User: Which surface does this 86-residue minibinder cover on its target, a Proteasome component Ecm29 N-terminal domain-containing protein from Mesangiospermae?

Target: MAEPSAAPPAPTDAEREDALDRMLTWLALAEDARLAPLLVRVLPYAITSFASTSTSVRKLAMEILSHINKRVKHRPEISLPMLDLWKIYTESASTSIVRNFCIVYIEMAFERLPSEV

Starting binder: QSSMSESDEEAFREFLKEFLELMADLDDSDDPEEIRELIKEFKENFPELEKALEEMAKDDPDVRDFLEFFRDFIEDYEDELEKEKQ

Here is the predicted structure of the unmutated complex.
């Protein structure tokens, strides 16, 4: 009898590199109008990848974050996934690097919320 | 419980923002001399940010590893620029 499977194992560094490389390609090809839903997947993944000590993983994650910053800098209408970032921030396994990146982007996400009318 | 001050964590977040901005500027440039100046300016301002990072690194090996990652990142860029001067 098969038990319901547990949560999948954490990605290896090689799997993270492949995923981050694909995400960088998705970002490069995406139009700005489709960027916000893409960031729901990409931004949390890149931030949590800083838990890895792999230089290659960290370089790719930095490239993704830098690309995101450039794409959204002058487009305040592009929302960021604040709730997903708060979830990561509150996880007990999060390192201080991951938590501090979360705060950076949570503050950016908060600044992009619509003002009251 | 925590040996770090809140101002140290704020400085760390400022470092993260500055590092990301440096990467964006480096990526936008094709001019080796401009790249050299960007790195030089960042390094001239880094000692103040480094003080906060070193305090955090005393009790947090993840911060220490990230600081080393950053230093290796800068060194790799400088090595690439030296090859182009040859």
């Amino acid at each position: 009898m098969a038990e319901p499977s547990a949560a999948p194992p954490a990605p290896t560094d090689a799997e993270r590199e492949d995923a981050l490389d694909r995400m960088l390609t998705w970002l490069a090809l995406a139009e700005d109008a489709r960027l916000a839903p893409l960031l729901v997947r990409v931004l949390p993944y890149a931030i949590t990848s800083f838990a890895s000590t792999s230089t290659s993983v960290r370089k790719l994650a930095m490239e993704i974050l830098s690309h995101i910053n450039k794409r959204v800098k002058h487009r305040p209408e592009i929302s960021l996934p604040m709730l997903d970032l708060w979830k990561i921030y509150t996880e007990s396994a999060s390192t201080s690097i991951v938590r501090n990146f979360c705060i950076v982007y949570i503050e950016m996400a908060f600044e992009r919320l619509p003002s009251e009318v | 419980q925590s040996s770090m001050s809140e101002s140290d964590e704020e400085a760390f977040r400022e470092f993260l923002k500055e590092f990301l901005e440096l990467m964006a500027d480096l990526d936008d440039s094709d001019d080796p001399e401009e790249i050299r100046e960007l790195i030089k300016e960042f390094k001239e301002n880094f000692p103040e940010l480094e003080k906060a990072l070193e305090e955090m690194a005393k009790d947090d090996p993840d911060v220490r590893d990230f600081l080393e990652f950053f230093r290796d990142f800068i060194e790799d860029y400088e090595d690439e620029l030296e090859k182009e001067k040859q």

Model: Its first and third helices cover a helical face where the target's nonpolar M62, I97 and F101 lie among polar N100 and charged K59, K70 and E107. All structures and binding outcomes here are computed predictions, not experimental measurements.

User: What do the binder substitutions F12Q, R13L, F19L and E21K do?

Model: They are predicted to diminish binding sharply. In helix 1, L13 loses arginine's hydrogen bond to target N100 and its contact with V104. Q12 gains a bond to N100, perhaps too little to offset losing two aromatic rings.

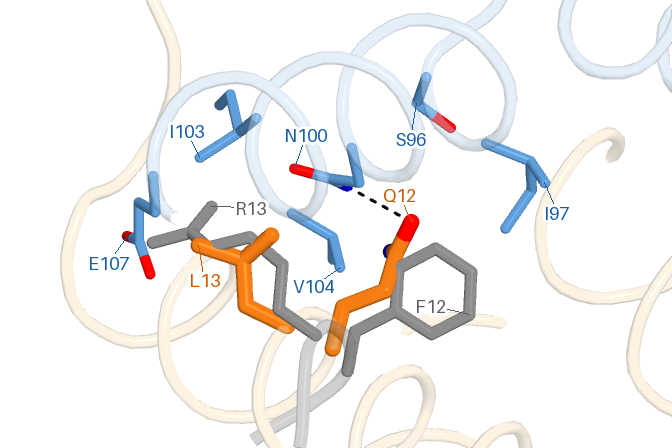
R13L and F12Q near target I97, N100 and V104, with old side chains gray, new ones orange and target residues blue. The close-ups each come from a single predicted structure, whose polar contacts are dashed; the text goes by what most predictions agree on, which may be fewer bonds.

User: What about K17P, A24L, V63A and F69W?

Model: This variant is predicted to diminish binding. Binder W69 adds a hydrogen bond to the target's T55 backbone, but P17 gives up the salt bridge to target E107 and may distort helix 1.

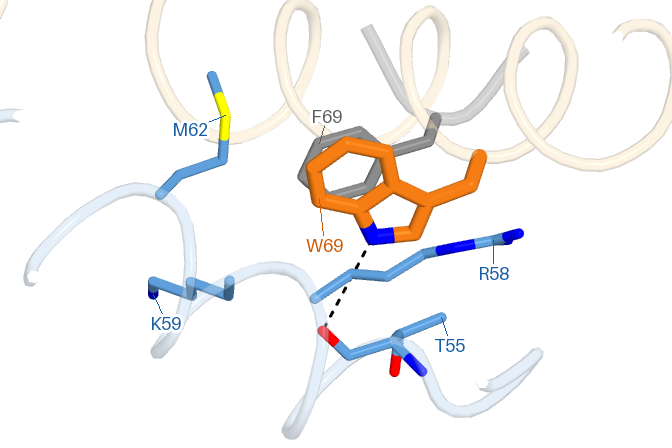
F69W beside target T55, R58, K59 and M62.

User: And E9N, A24V, D62S and F69L?

Model: These are predicted to boost binding, giving a new working design. Two acidic residues that scarcely reach the target become small, neutral hydrogen bonders: N9 engages target N100, and S62 the backbone of target S96 and I97. L69 keeps most of phenylalanine's contacts. The new bonds plausibly help, though no substitution is isolated.

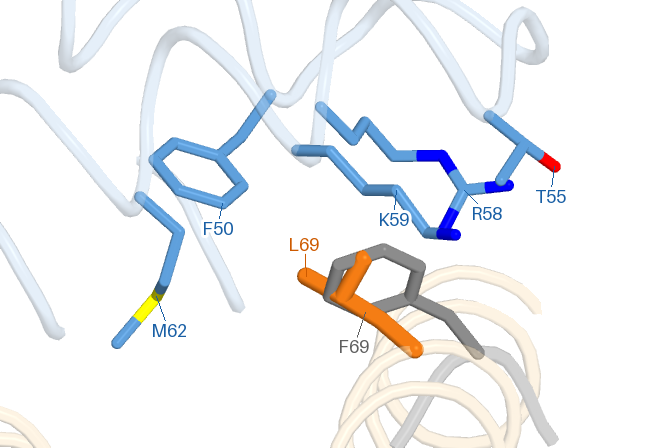
F69L beside target R58, K59 and M62.

User: How do D27P, S62T, F66Y and D76L fare?

Model: Predicted binding diminishes greatly. The binder loses salt bridges to target K70 and K59, probably leaving those charges poorly matched. Y66 takes over the backbone bonds from S62, while binder F12 loses its packing.

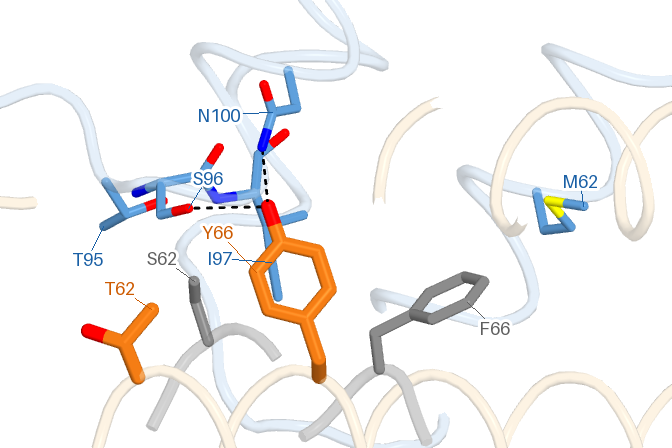
F66Y and S62T near target S96, I97 and N100.

User: What happens with F12V, L16R, M23F and D28N?

Model: They are predicted to diminish binding severely, with no reliable binding position. Binder L16 normally rests against target I97, N100 and F101, a largely nonpolar spot that probably suits arginine poorly.

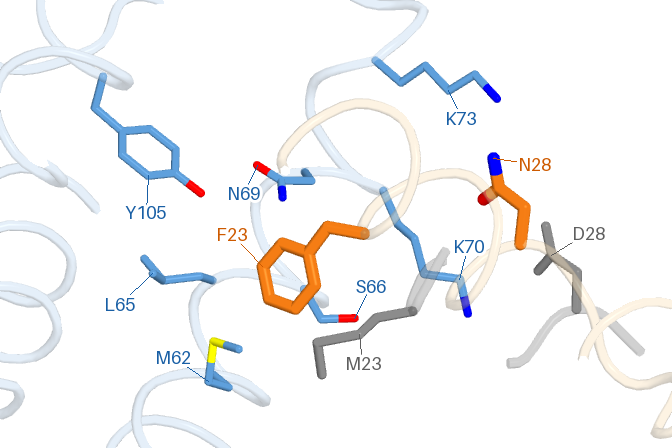
M23F and D28N near target M62, S66 and K70.

User: And R13H, L16D, V24A and S62E?

Model: Binding is expected to diminish steeply. The binder's placement is too uncertain to assign contacts, but D16 would bring charge beside target F101, and E62 lacks the hydroxyl that may let serine bond to the target backbone.

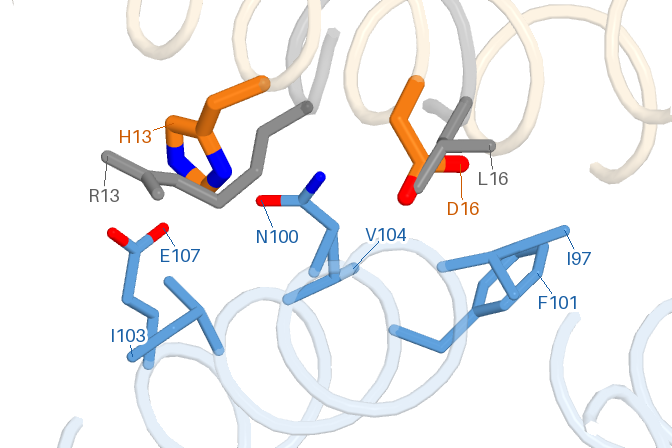
R13H and L16D near target N100, F101 and V104.

User: What do M4A, L20E, V24I and D65E change?

Model: They are predicted to diminish binding. Binder L20 lies against target M62, L65 and S66. Glutamate keeps the first two and hydrogen bonds to target N69 and Y105, but partly burying its charge may cost more than those bonds return.

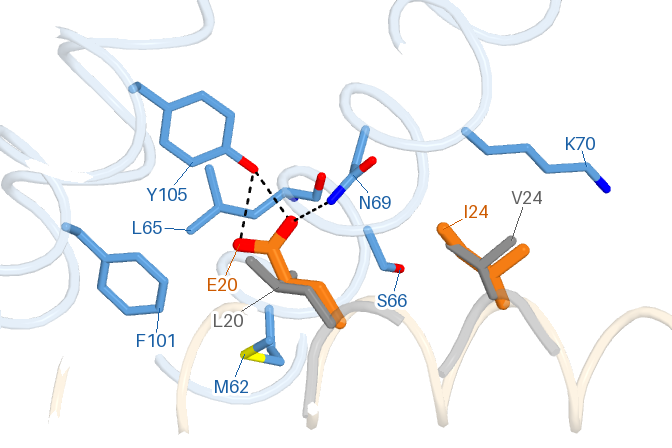
L20E and V24I near target L65, N69, K70 and Y105.

User: How about L16Y, F19Q, D60E and D65E?

Model: Modelled binding diminishes sharply, and no dependable complex emerges. Tyrosine may be too bulky for leucine's place against target F101, and glutamine is probably a poorer partner than phenylalanine for target M62.

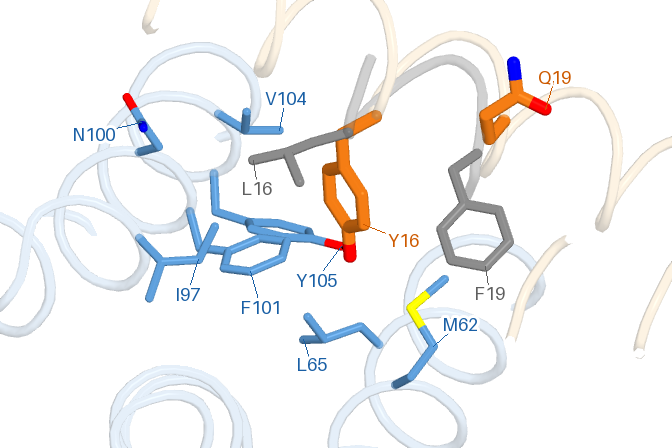
L16Y and F19Q near target M62, I97 and F101.

User: What follows from S2N, R13N, F19K and L69E?

Model: This set is predicted to diminish binding greatly. Binder positions 9 and 13 both lose hydrogen bonds to target N100. E69 gains a salt bridge to target R58 but leaves M62, while K19 puts a likely unwelcome charge beside that methionine.

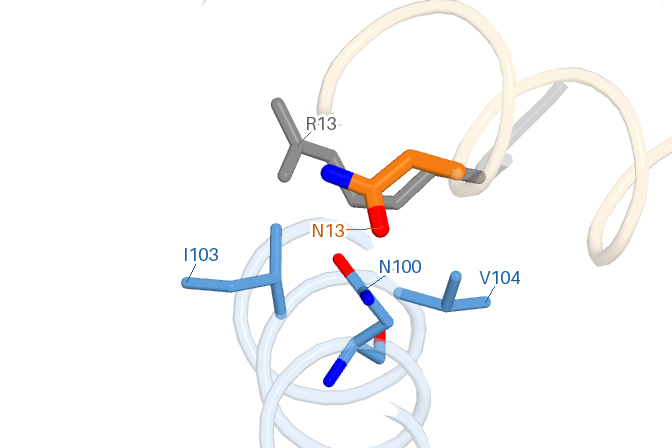
R13N beside target N100, I103 and V104.

User: And N9Y, F12V, F19L and F66V?

Model: Predicted binding diminishes steeply. Three phenylalanines shrink, with V12 losing target S96 and I97, and V66 losing target M62. Y9 also drops the hydrogen bond to target N100. The smaller side chains probably underfill the interface.

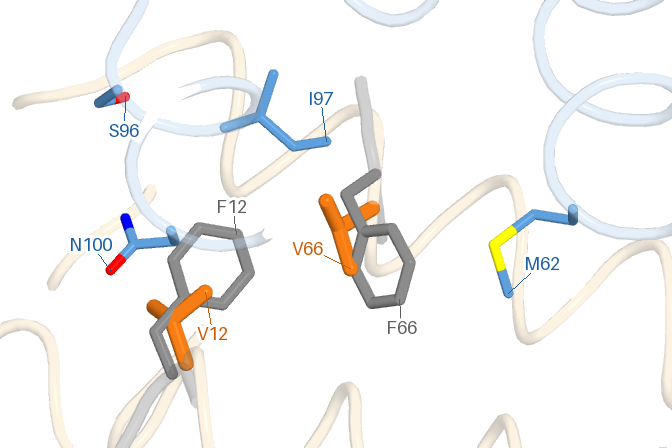
F12V and F66V near target M62, I97 and N100.

User: What about L20R, D28L, D65Q and F66Y?

Model: These are predicted to diminish binding sharply. R20 abandons leucine's contacts with target M62, L65 and S66 for N69 and Y105, and L28 cannot form a salt bridge with target K70. Both packing and charge pairing appear to suffer.

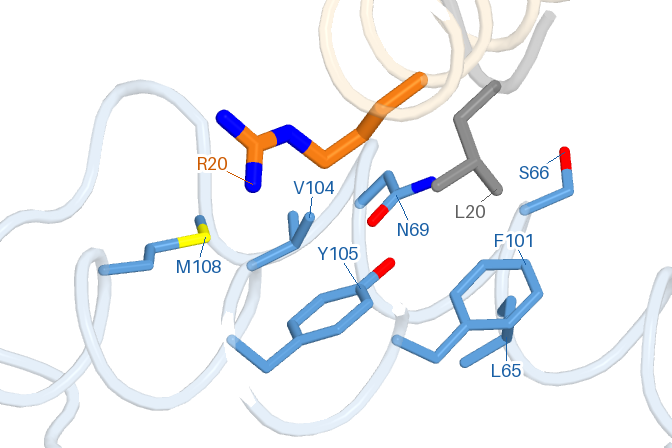
L20R near target L65, N69 and Y105.

User: How do L16I, L20G, V24I and D72E compare?

Model: Computed binding diminishes greatly. Glycine has no side chain to cover target M62 and L65, probably leaving a gap. I16 shifts from target I97 toward V104, and E72, though still acidic, loses the salt bridge to target K59.

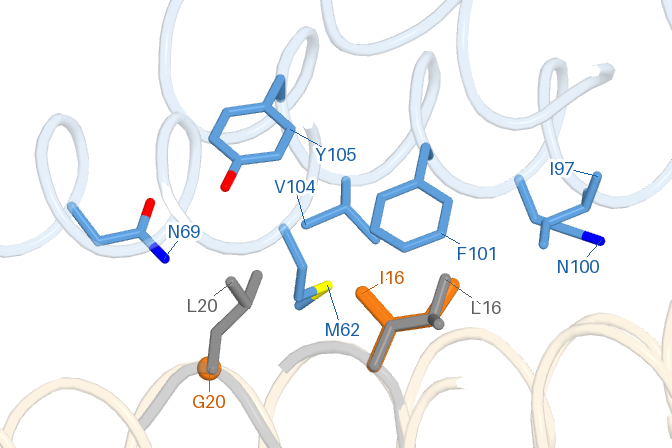
L16I and L20G near target M62, I97, F101 and V104.

User: And S2K, M4L, D60N and D65M?

Model: Predicted binding is essentially unchanged, so these are not kept. N60 preserves the hydrogen bond to target S96, and M65 the backbone bond to target R58, suggesting that neither contact needs a negative charge.

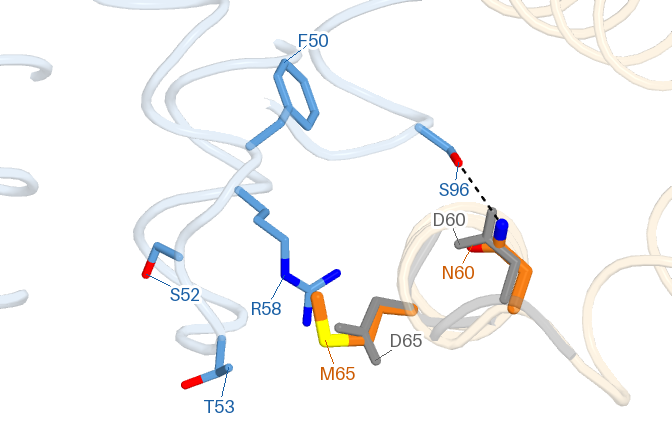
D65M and D60N near target T53, R58 and S96.

User: What do E10M, D28E, S29E and P47A do?

Model: They are predicted to boost binding, and this variant becomes the working design. The longer E28 moves its salt bridge from target K70 to K73, while binder D27 still pairs with K70. Giving each lysine a partner may help, but the other substitutions make no lasting target contact, so any contribution from them is unexplained.

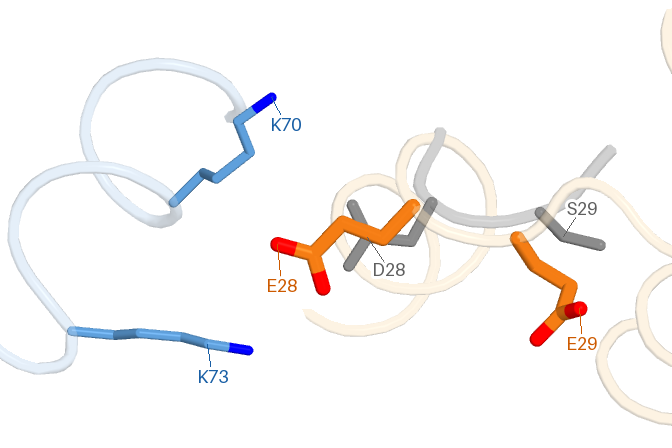
D28E and S29E with target K70 and K73.

User: What about R13M, K17N, M23I and D65S?

Model: Binding is predicted to diminish severely, with no trustworthy placement. The variant removes the arginine that bonds to target N100 and the lysine that pairs with target E107, which may together help position helix 1.

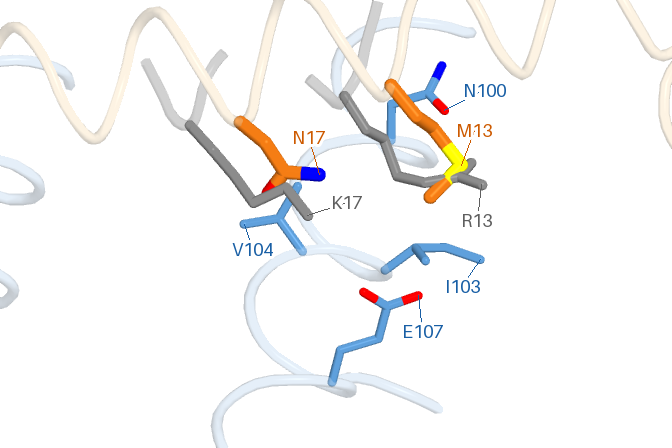
R13M and K17N near target N100, V104 and E107.

User: And F12Y, L16A, M23E and D65E?

Model: They are predicted to diminish binding greatly, despite a new salt bridge from E65 to target R58. A16 keeps target F101 but loses N100, and E23 sets a charge against target M62. Poorer nonpolar packing is a plausible cause.

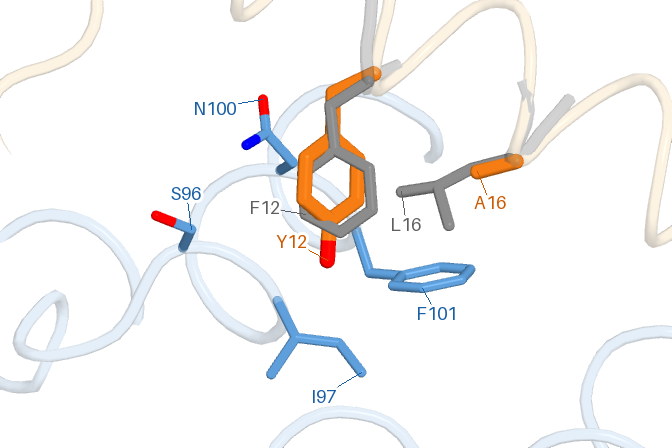
F12Y and L16A near target I97, N100 and F101.

User: Which design comes out best overall?

Model: The one carrying E9N, E10M, A24V, D28E, S29E, P47A, D62S and F69L, which together are predicted to boost binding greatly over the start, with a confidently modelled interface.

Final binder: QSSMSESDNMAFREFLKEFLELMVDLDEEDDPEEIRELIKEFKENFAELEKALEEMAKDDPSVRDFLELFRDFIEDYEDELEKEKQ

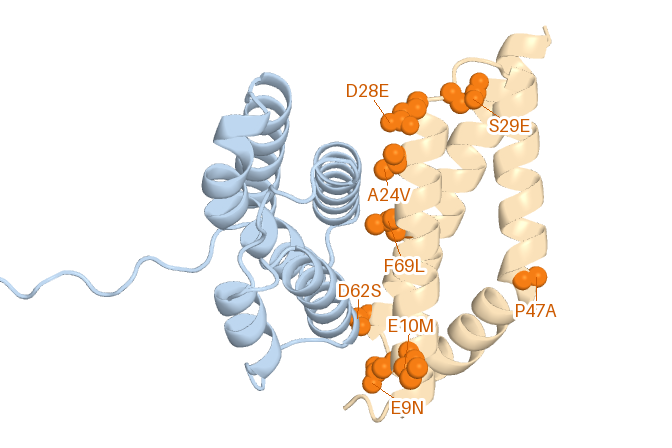
The final complex, with the target pale blue, the binder pale orange and substituted side chains as orange spheres.

User: What does this target want from a binder?

Model: The predictions favor a nonpolar center: binder F12 and F66 on target I97, L16 on target F101, and F19, L20, M23 and L69 around target M62. Nearby, they favor hydrogen bonds from binder N9 and R13 to target N100, and from a small serine at 62 to the target's S96 and I97 backbone. Complementary charges complete the interface, with binder K17, D27, E28 and D76 meeting target E107, K70, K73 and K59, respectively.

They disfavor charging or shrinking binder L16 and L20, replacing the phenylalanines at 12, 19 and 66, and putting proline in helix 1. Because the substitutions come in groups, each single-position preference remains an inference.